The binder covers a largely hydrophobic surface on MraZ, a bacterial transcriptional regulator. This surface spans loops, strands and helices and is edged with charged side chains. The binder is a 68-residue miniprotein of three helices. Every structure and every effect on binding described here is a computed prediction, and none has been measured.

The target sequence: MLNLLGEYQCKLDAKGRLGLPSGLRKQLGEAEKMGFVLNRDIFEACLVLYPSEEWKKISKQVAGLNRFVKKNAMFIRRFNNGATPVELDASARINMPPRLMEYAGLEKEVIVIGNGERIEIWDKAKYESFMDEDVDFASLSEEVMGGLDQDVDA

The starting binder: SIAPVLEALLEIIRALKDGEGDPSDLLDALEDIYFSLIETNASPEDRERVRERMRAIRRLIFRRYRSQ

Each step changes the working design, the best binder so far, and is compared with it.

## Step 1: Positions 17 and 66

Do K17R and R66E together hurt or help predicted binding? They hurt, so neither is kept.

In helix 1, Arg17 lies against the target's Phe137 just as lysine does. In helix 3, Arg66 forms a salt bridge with the target's Glu7, whereas Glu66 puts two negative charges side by side. Repulsion is a plausible cause, though neither change is tested alone.

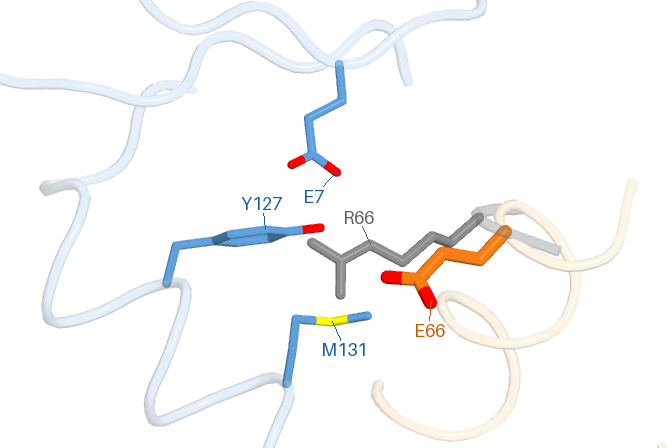
R66E near the target's Glu7 and Met131, with the old side chain gray, the new one orange and target residues blue. Throughout, dashed lines are the polar contacts of just the one model drawn; the text follows the consensus of the predictions, so the two can differ.

## Step 2: Positions 9 and 27

Should we expect L9F with L27K to leave binding intact, or alter it? The prediction is far worse, and we discard both.

Leu9 in helix 1 only grazes the target's Val144, while Leu27 in helix 2 rests against the target's Asn115. The variant cannot be placed reliably on MraZ, so there are no new contacts to explain the loss.

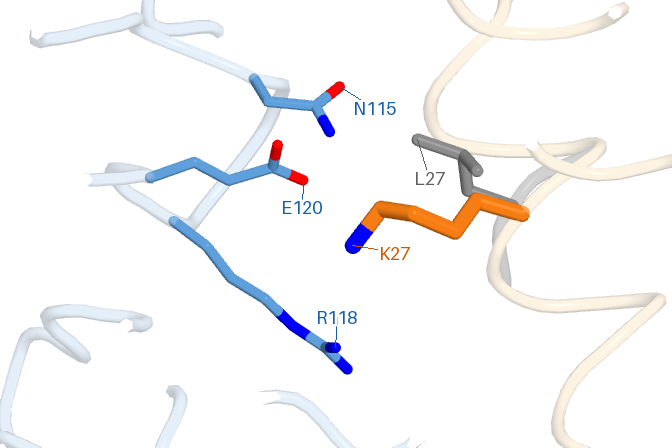
L27K with the target's Asn115, Arg118 and Glu120.

## Step 3: Positions 51 and 58

Is predicted binding lower or higher after R51F and R58K? Much higher, and both enter the working design.

Both sit in helix 3. Arg51 hydrogen-bonds to the backbone of the target's Ile42 and Phe43; Phe51 instead lays a ring against these hydrophobic residues. Lys58 preserves arginine's salt bridges to the target's Asp41 and Glu120, and the binder's Leu30 now reaches Phe43 too. Together, the changes may enclose this greasy loop more snugly.

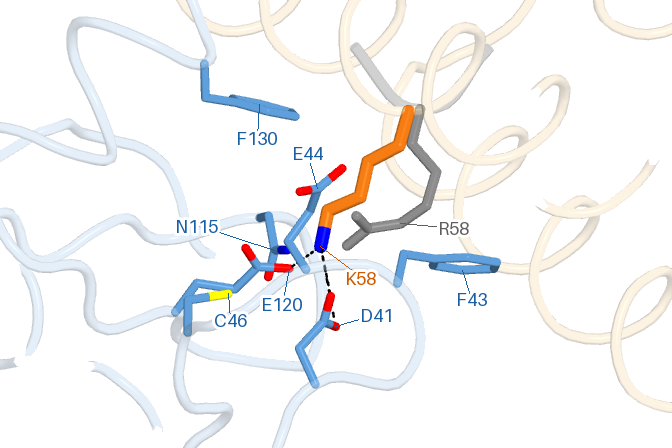
R58K among the target's Asp41, Phe43 and Glu120.

## Step 4: Positions 28 and 65

Suppose we can afford only variants that improve predicted binding. Does D28N with Y65L qualify? It does, and we carry both forward.

Asp28 in helix 2 sits near the target's similarly negative Glu117, while neutral Asn28 hydrogen-bonds to it. In helix 3, Leu65 stays against the target's Asn115 but gives up tyrosine's bond to its backbone. Relief of repulsion may help, though the credit belongs to the pair.

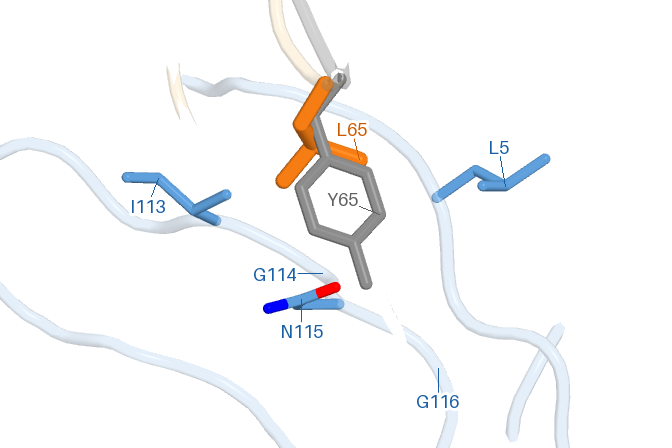
Y65L near the target's Leu5, Asn115 and Gly116.

## Step 5: Position 60

Could someone kindly tell us whether L60F loses or gains predicted affinity? It does neither, so leucine stays.

Leu60 in helix 3 touches the target's Val135 and Phe137. The larger ring also reaches the target's Leu140, but the binder's Ile13 trades that same residue for others nearby. The packing seems to be redistributed without improving.

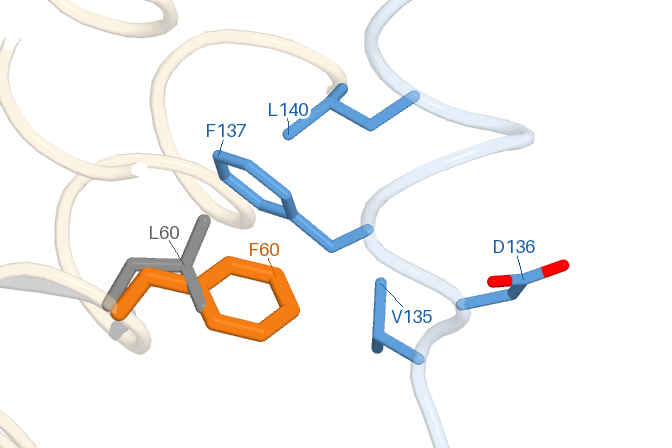
L60F beside the target's Val135, Phe137 and Leu140.

## Step 6: Positions 55 and 59

Do R55A and R59V help or hurt? They hurt predicted binding severely and are dropped.

In helix 3, Arg55 lies against the target's Phe43, bonds to its backbone and pairs with Glu44 beside it. Arg59 bonds to the backbone of the target's Phe130 and pairs with Glu133. Ala55 hardly reaches the target, and Val59 retains only some packing. These acidic edges probably need long, positive hydrogen-bond donors, though the two losses cannot be separated here.

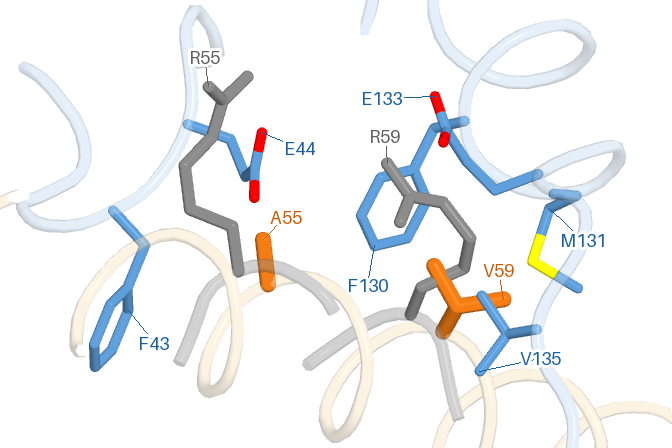
R55A and R59V with the target's Phe43, Glu44, Phe130 and Glu133.

## Step 7: Positions 44, 54 and 58

Would we expect binding to survive P44L, M54L and K58R intact? No, it is predicted to weaken, and the working design stands.

Along helix 3, Leu44 meets the target's Lys71 more fully than proline, and Leu54 touches the target's Phe43 as methionine does. Arg58 retains lysine's salt bridges but loses the target's Phe130. Meanwhile, helix 2 loses contacts from Leu30, Asp32 and Glu39. A subtly poorer fit seems possible, with no single culprit.

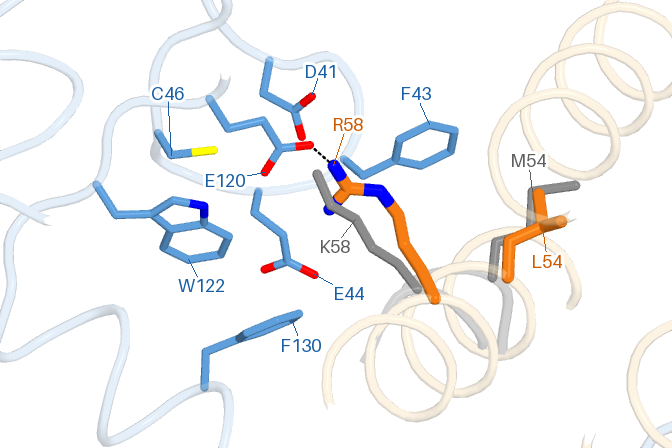
K58R and M54L around the target's Asp41, Phe43, Glu120 and Phe130.

## Step 8: Positions 39 and 63

Is modelled binding higher or lower with E39A and R63K? It is essentially the same, and neither is adopted.

Glu39 in helix 2 touches the target's Leu65 and hydrogen-bonds to its Asn66 and Asn72; alanine makes no lasting contact. In helix 3, Lys63 preserves arginine's bonds to the backbone of the target's Met131 and Glu133. Glu39 appears dispensable, unless a new bond from the binder's Ile38 backbone to Asn72 compensates.

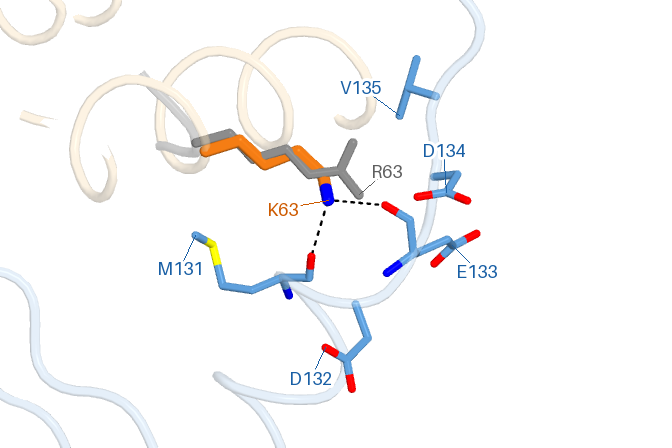
R63K beside the target's Met131 and Glu133.

## Step 9: Positions 31 and 39

If only predicted improvements earn a place, does E31D with E39P qualify? It does not; binding is computed to fall steeply.

Both lie in helix 2. The shorter Asp31 keeps the salt bridge to the target's Arg118 but loses touch with its Ile42. Pro39 still meets the target's Leu65, without glutamate's hydrogen bonds. Alanine lacks those too, so we might suspect proline's tendency to distort helices, or the shortened acid at 31.

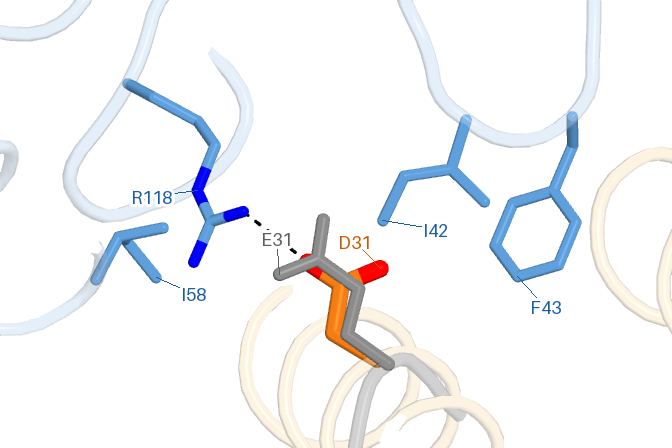
E31D with the target's Ile42 and Arg118.

## Step 10: Positions 13, 38 and 60

Would anyone care to say whether I13V, I38V and L60Y together gain or lose predicted affinity? They lose it, and we keep none.

Val13 in helix 1 shifts from the target's Leu140 to its Phe137 and Ser141. Val38 in helix 2 no longer reaches the target's Phe75. Tyr60 adds bonds to the backbone of the target's Val135 and Phe137, but the binder's Arg53 loses its salt bridge. The new bonds may not repay the lost packing and charge pairing.

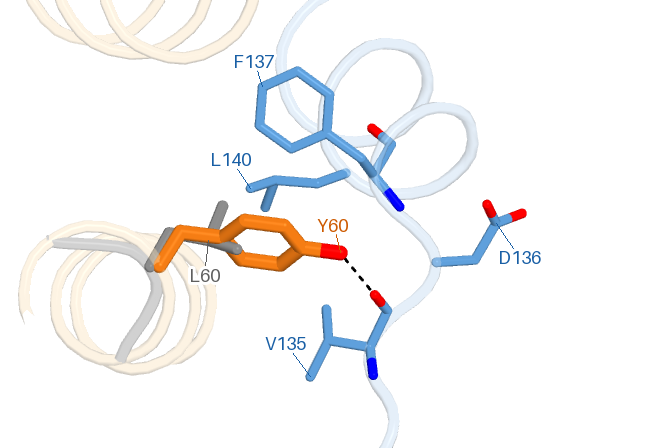
L60Y against the target's Val135, Phe137 and Leu140.

## Step 11: Position 32

Does D32H hurt or help predicted binding? Neither, so aspartate remains.

Both side chains hydrogen-bond from helix 2 to the target's Gln61. That partner is uncharged, which may explain why a negative charge is optional here.

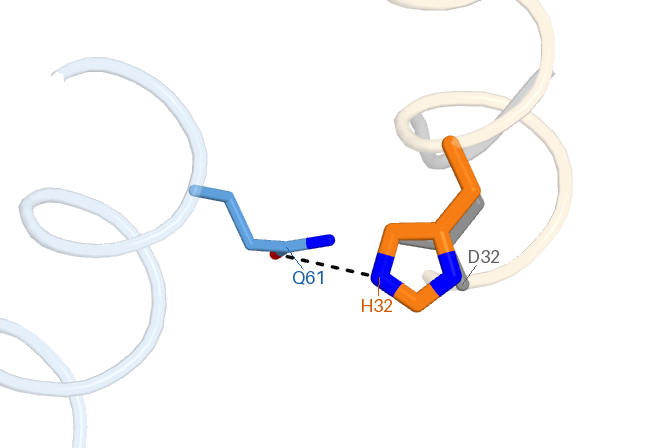
D32H beside the target's Gln61.

## Step 12: Position 31

Should we expect E31I to leave binding intact or shift it? It is predicted to shift for the better, and Ile31 joins the working design.

Glu31 touches the target's Ile42 and pairs with its Arg118. Isoleucine gives up the salt bridge and only brushes the target's Ile42, Phe43, Ile58 and Arg118. The contacts alone do not explain the gain. Perhaps this mostly hydrophobic spot makes a charge costly to bury, which would also fit the result with aspartate.

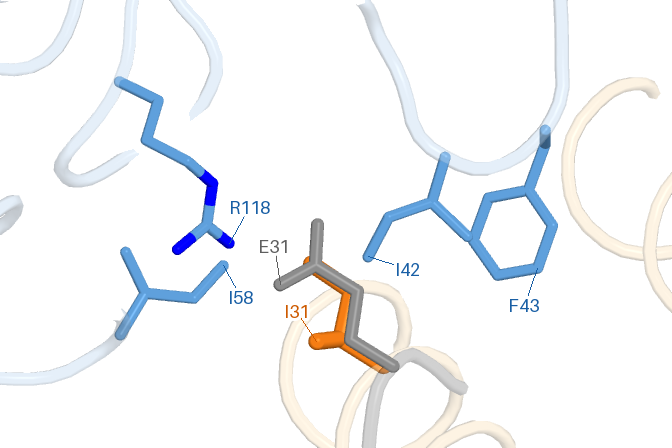
E31I among the target's Ile42, Phe43, Ile58 and Arg118.

## Step 13: Positions 1, 28 and 53

Is predicted binding lower or higher after S1G, N28S and R53I? It hardly moves, and we pass over all three.

Gly1, at the binder's tip, loses serine's bond to the target's Asp151. Ser28 loses asparagine's bonds to the target's Glu117 and Arg118. In helix 3, Ile53 stays against the target's Leu140, Glu143 and Val144, without arginine's salt bridge to Glu143. These polar links seem individually minor, although new contacts from the binder's Ser24 and Leu27 may offset them.

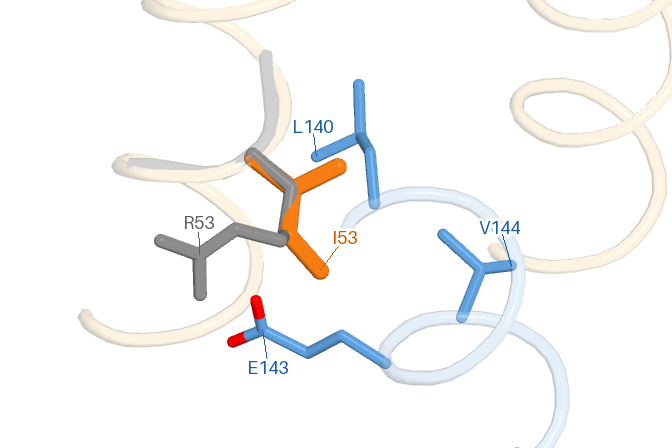
R53I against the target's Leu140, Glu143 and Val144.

## Step 14: Position 55

On a budget reserved for predicted gains, does R55F qualify? No, computed binding drops sharply, and arginine stays.

Phe55 rests against the target's Phe130, abandoning arginine's contacts with its Phe43 and Glu44. The binder's Phe51 also loses the target's Ile42. This lone change shows that position 55 matters, probably because a ring, like alanine earlier, supplies neither the charge nor the hydrogen bond.

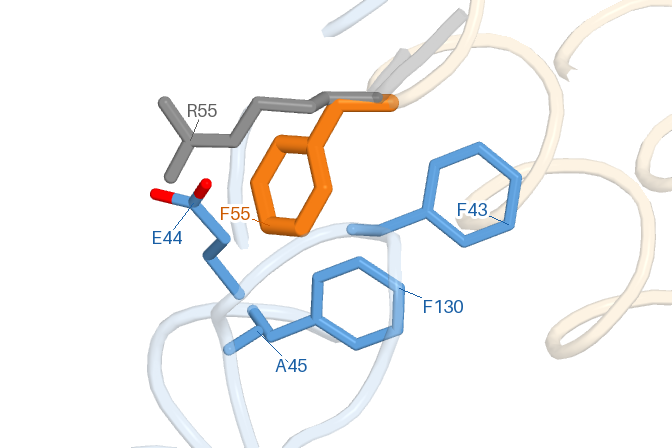
R55F near the target's Phe43, Glu44 and Phe130.

## Step 15: Positions 3, 27 and 47

May we ask whether A3R, L27S and R47F together lose or gain predicted affinity? They gain it, and all three are carried forward.

In helix 1, Arg3 lies along the target's Leu148 and bonds to its backbone, where alanine scarcely reaches. Ser27 turns leucine's now glancing contact with the target's Asn115 into a hydrogen bond. In helix 3, Phe47 makes no lasting contact but removes a positive charge near the target's Lys71. Any of these could contribute.

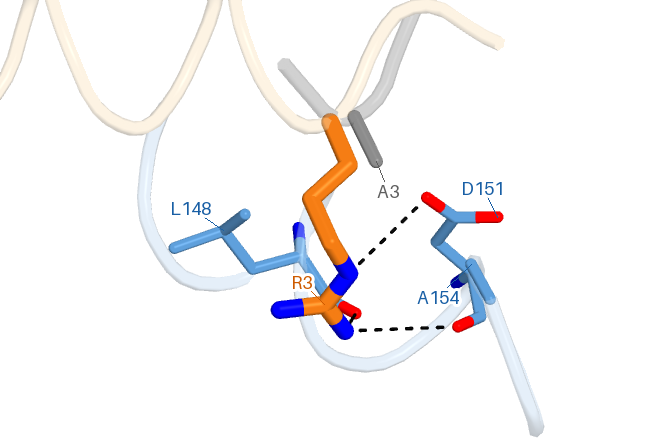
A3R near the target's Leu148, Asp151 and Ala154.

## Step 16: Position 41

Does N41V help or hurt? Predicted binding is about level, so we keep asparagine.

Asn41, in the loop between helices 2 and 3, has no persistent target partner. Val41 bonds to the target's Lys71 through its own backbone, so the side chain itself probably matters little.

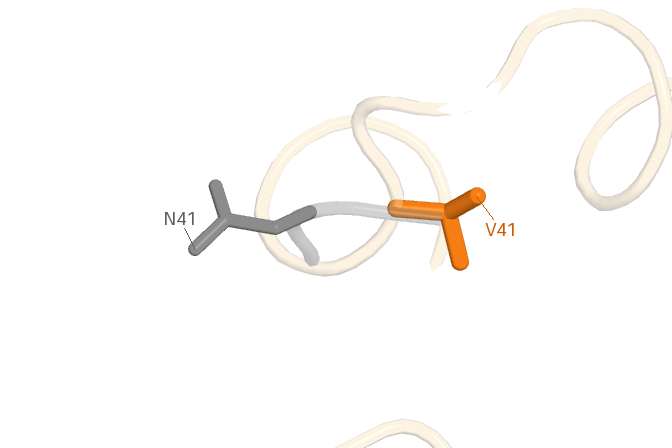
N41V, with no target residue near enough to be drawn.

## Step 17: Positions 34 and 53

Do we expect Y34F with R53I to leave binding intact? Yes, the prediction is about the same, and the working design stands.

In helix 2, Phe34 touches the target's Ile42, Phe43 and Phe75 just as tyrosine does, suggesting that the hydroxyl adds little. Ile53 again keeps its packing while losing the salt bridge to the target's Glu143.

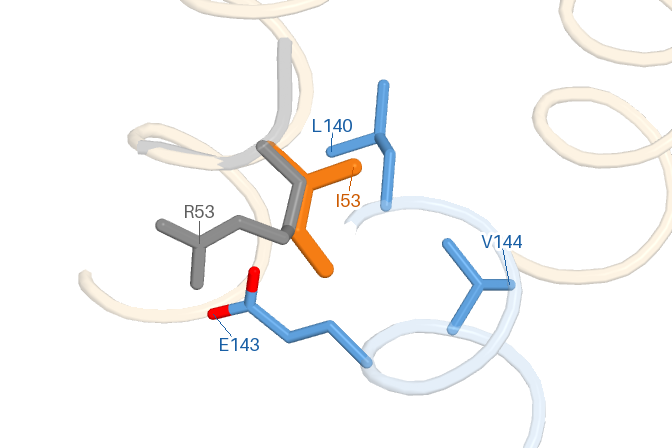
R53I beside the target's Leu140, Glu143 and Val144.

## What MraZ wants from a binder

The best design comes from step 15 and carries A3R, L27S, D28N, E31I, R47F, R51F, R58K and Y65L. It is predicted to bind far better than the start, with a confidently modelled interface.

Its sequence: SIRPVLEALLEIIRALKDGEGDPSDLSNALIDIYFSLIETNASPEDFERVFERMRAIKRLIFRRLRSQ

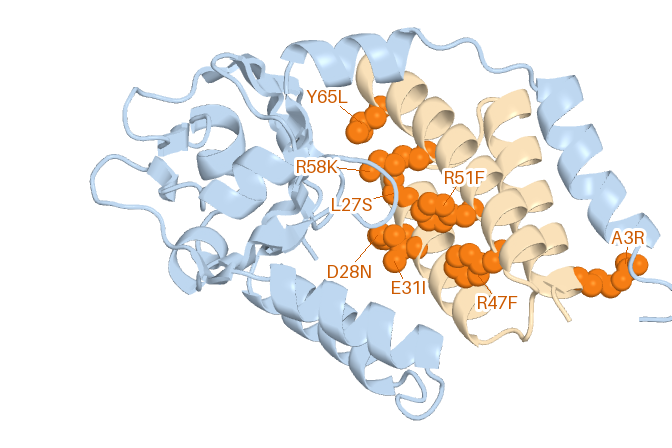
The final complex, with the target pale blue, the binder pale orange and side chains that differ from the start as orange spheres.

The predictions favor hydrophobic cover for the target's Ile42, Phe43 and Phe75, supplied by the binder's Leu30, Tyr34, Phe35, Ile38, Phe51 and Met54, with isoleucine preferred to an acid at 31. The binder's Leu6, Leu10, Ile13, Leu16 and Leu60 cover another nonpolar stretch, from the target's Val135 to its Leu148. Several of these positions are never varied, so their importance is inferred from contacts.

At the acidic edges, the predictions favor positive side chains on helix 3: most clearly Arg55 for the target's Glu44, along with Lys58 for Asp41 and Glu120, Arg59 for Glu133 and Arg66 for Glu7. Neutral polar residues suit binder positions 27 and 28, while 32, 41 and 53 appear tolerant.

The predictions argue against replacing Arg55. Less certainly, because these changes come in combinations, they also argue against placing like charges together, shortening Ile13, Ile38 or Arg59, putting proline at 39, and pairing Phe9 with Lys27.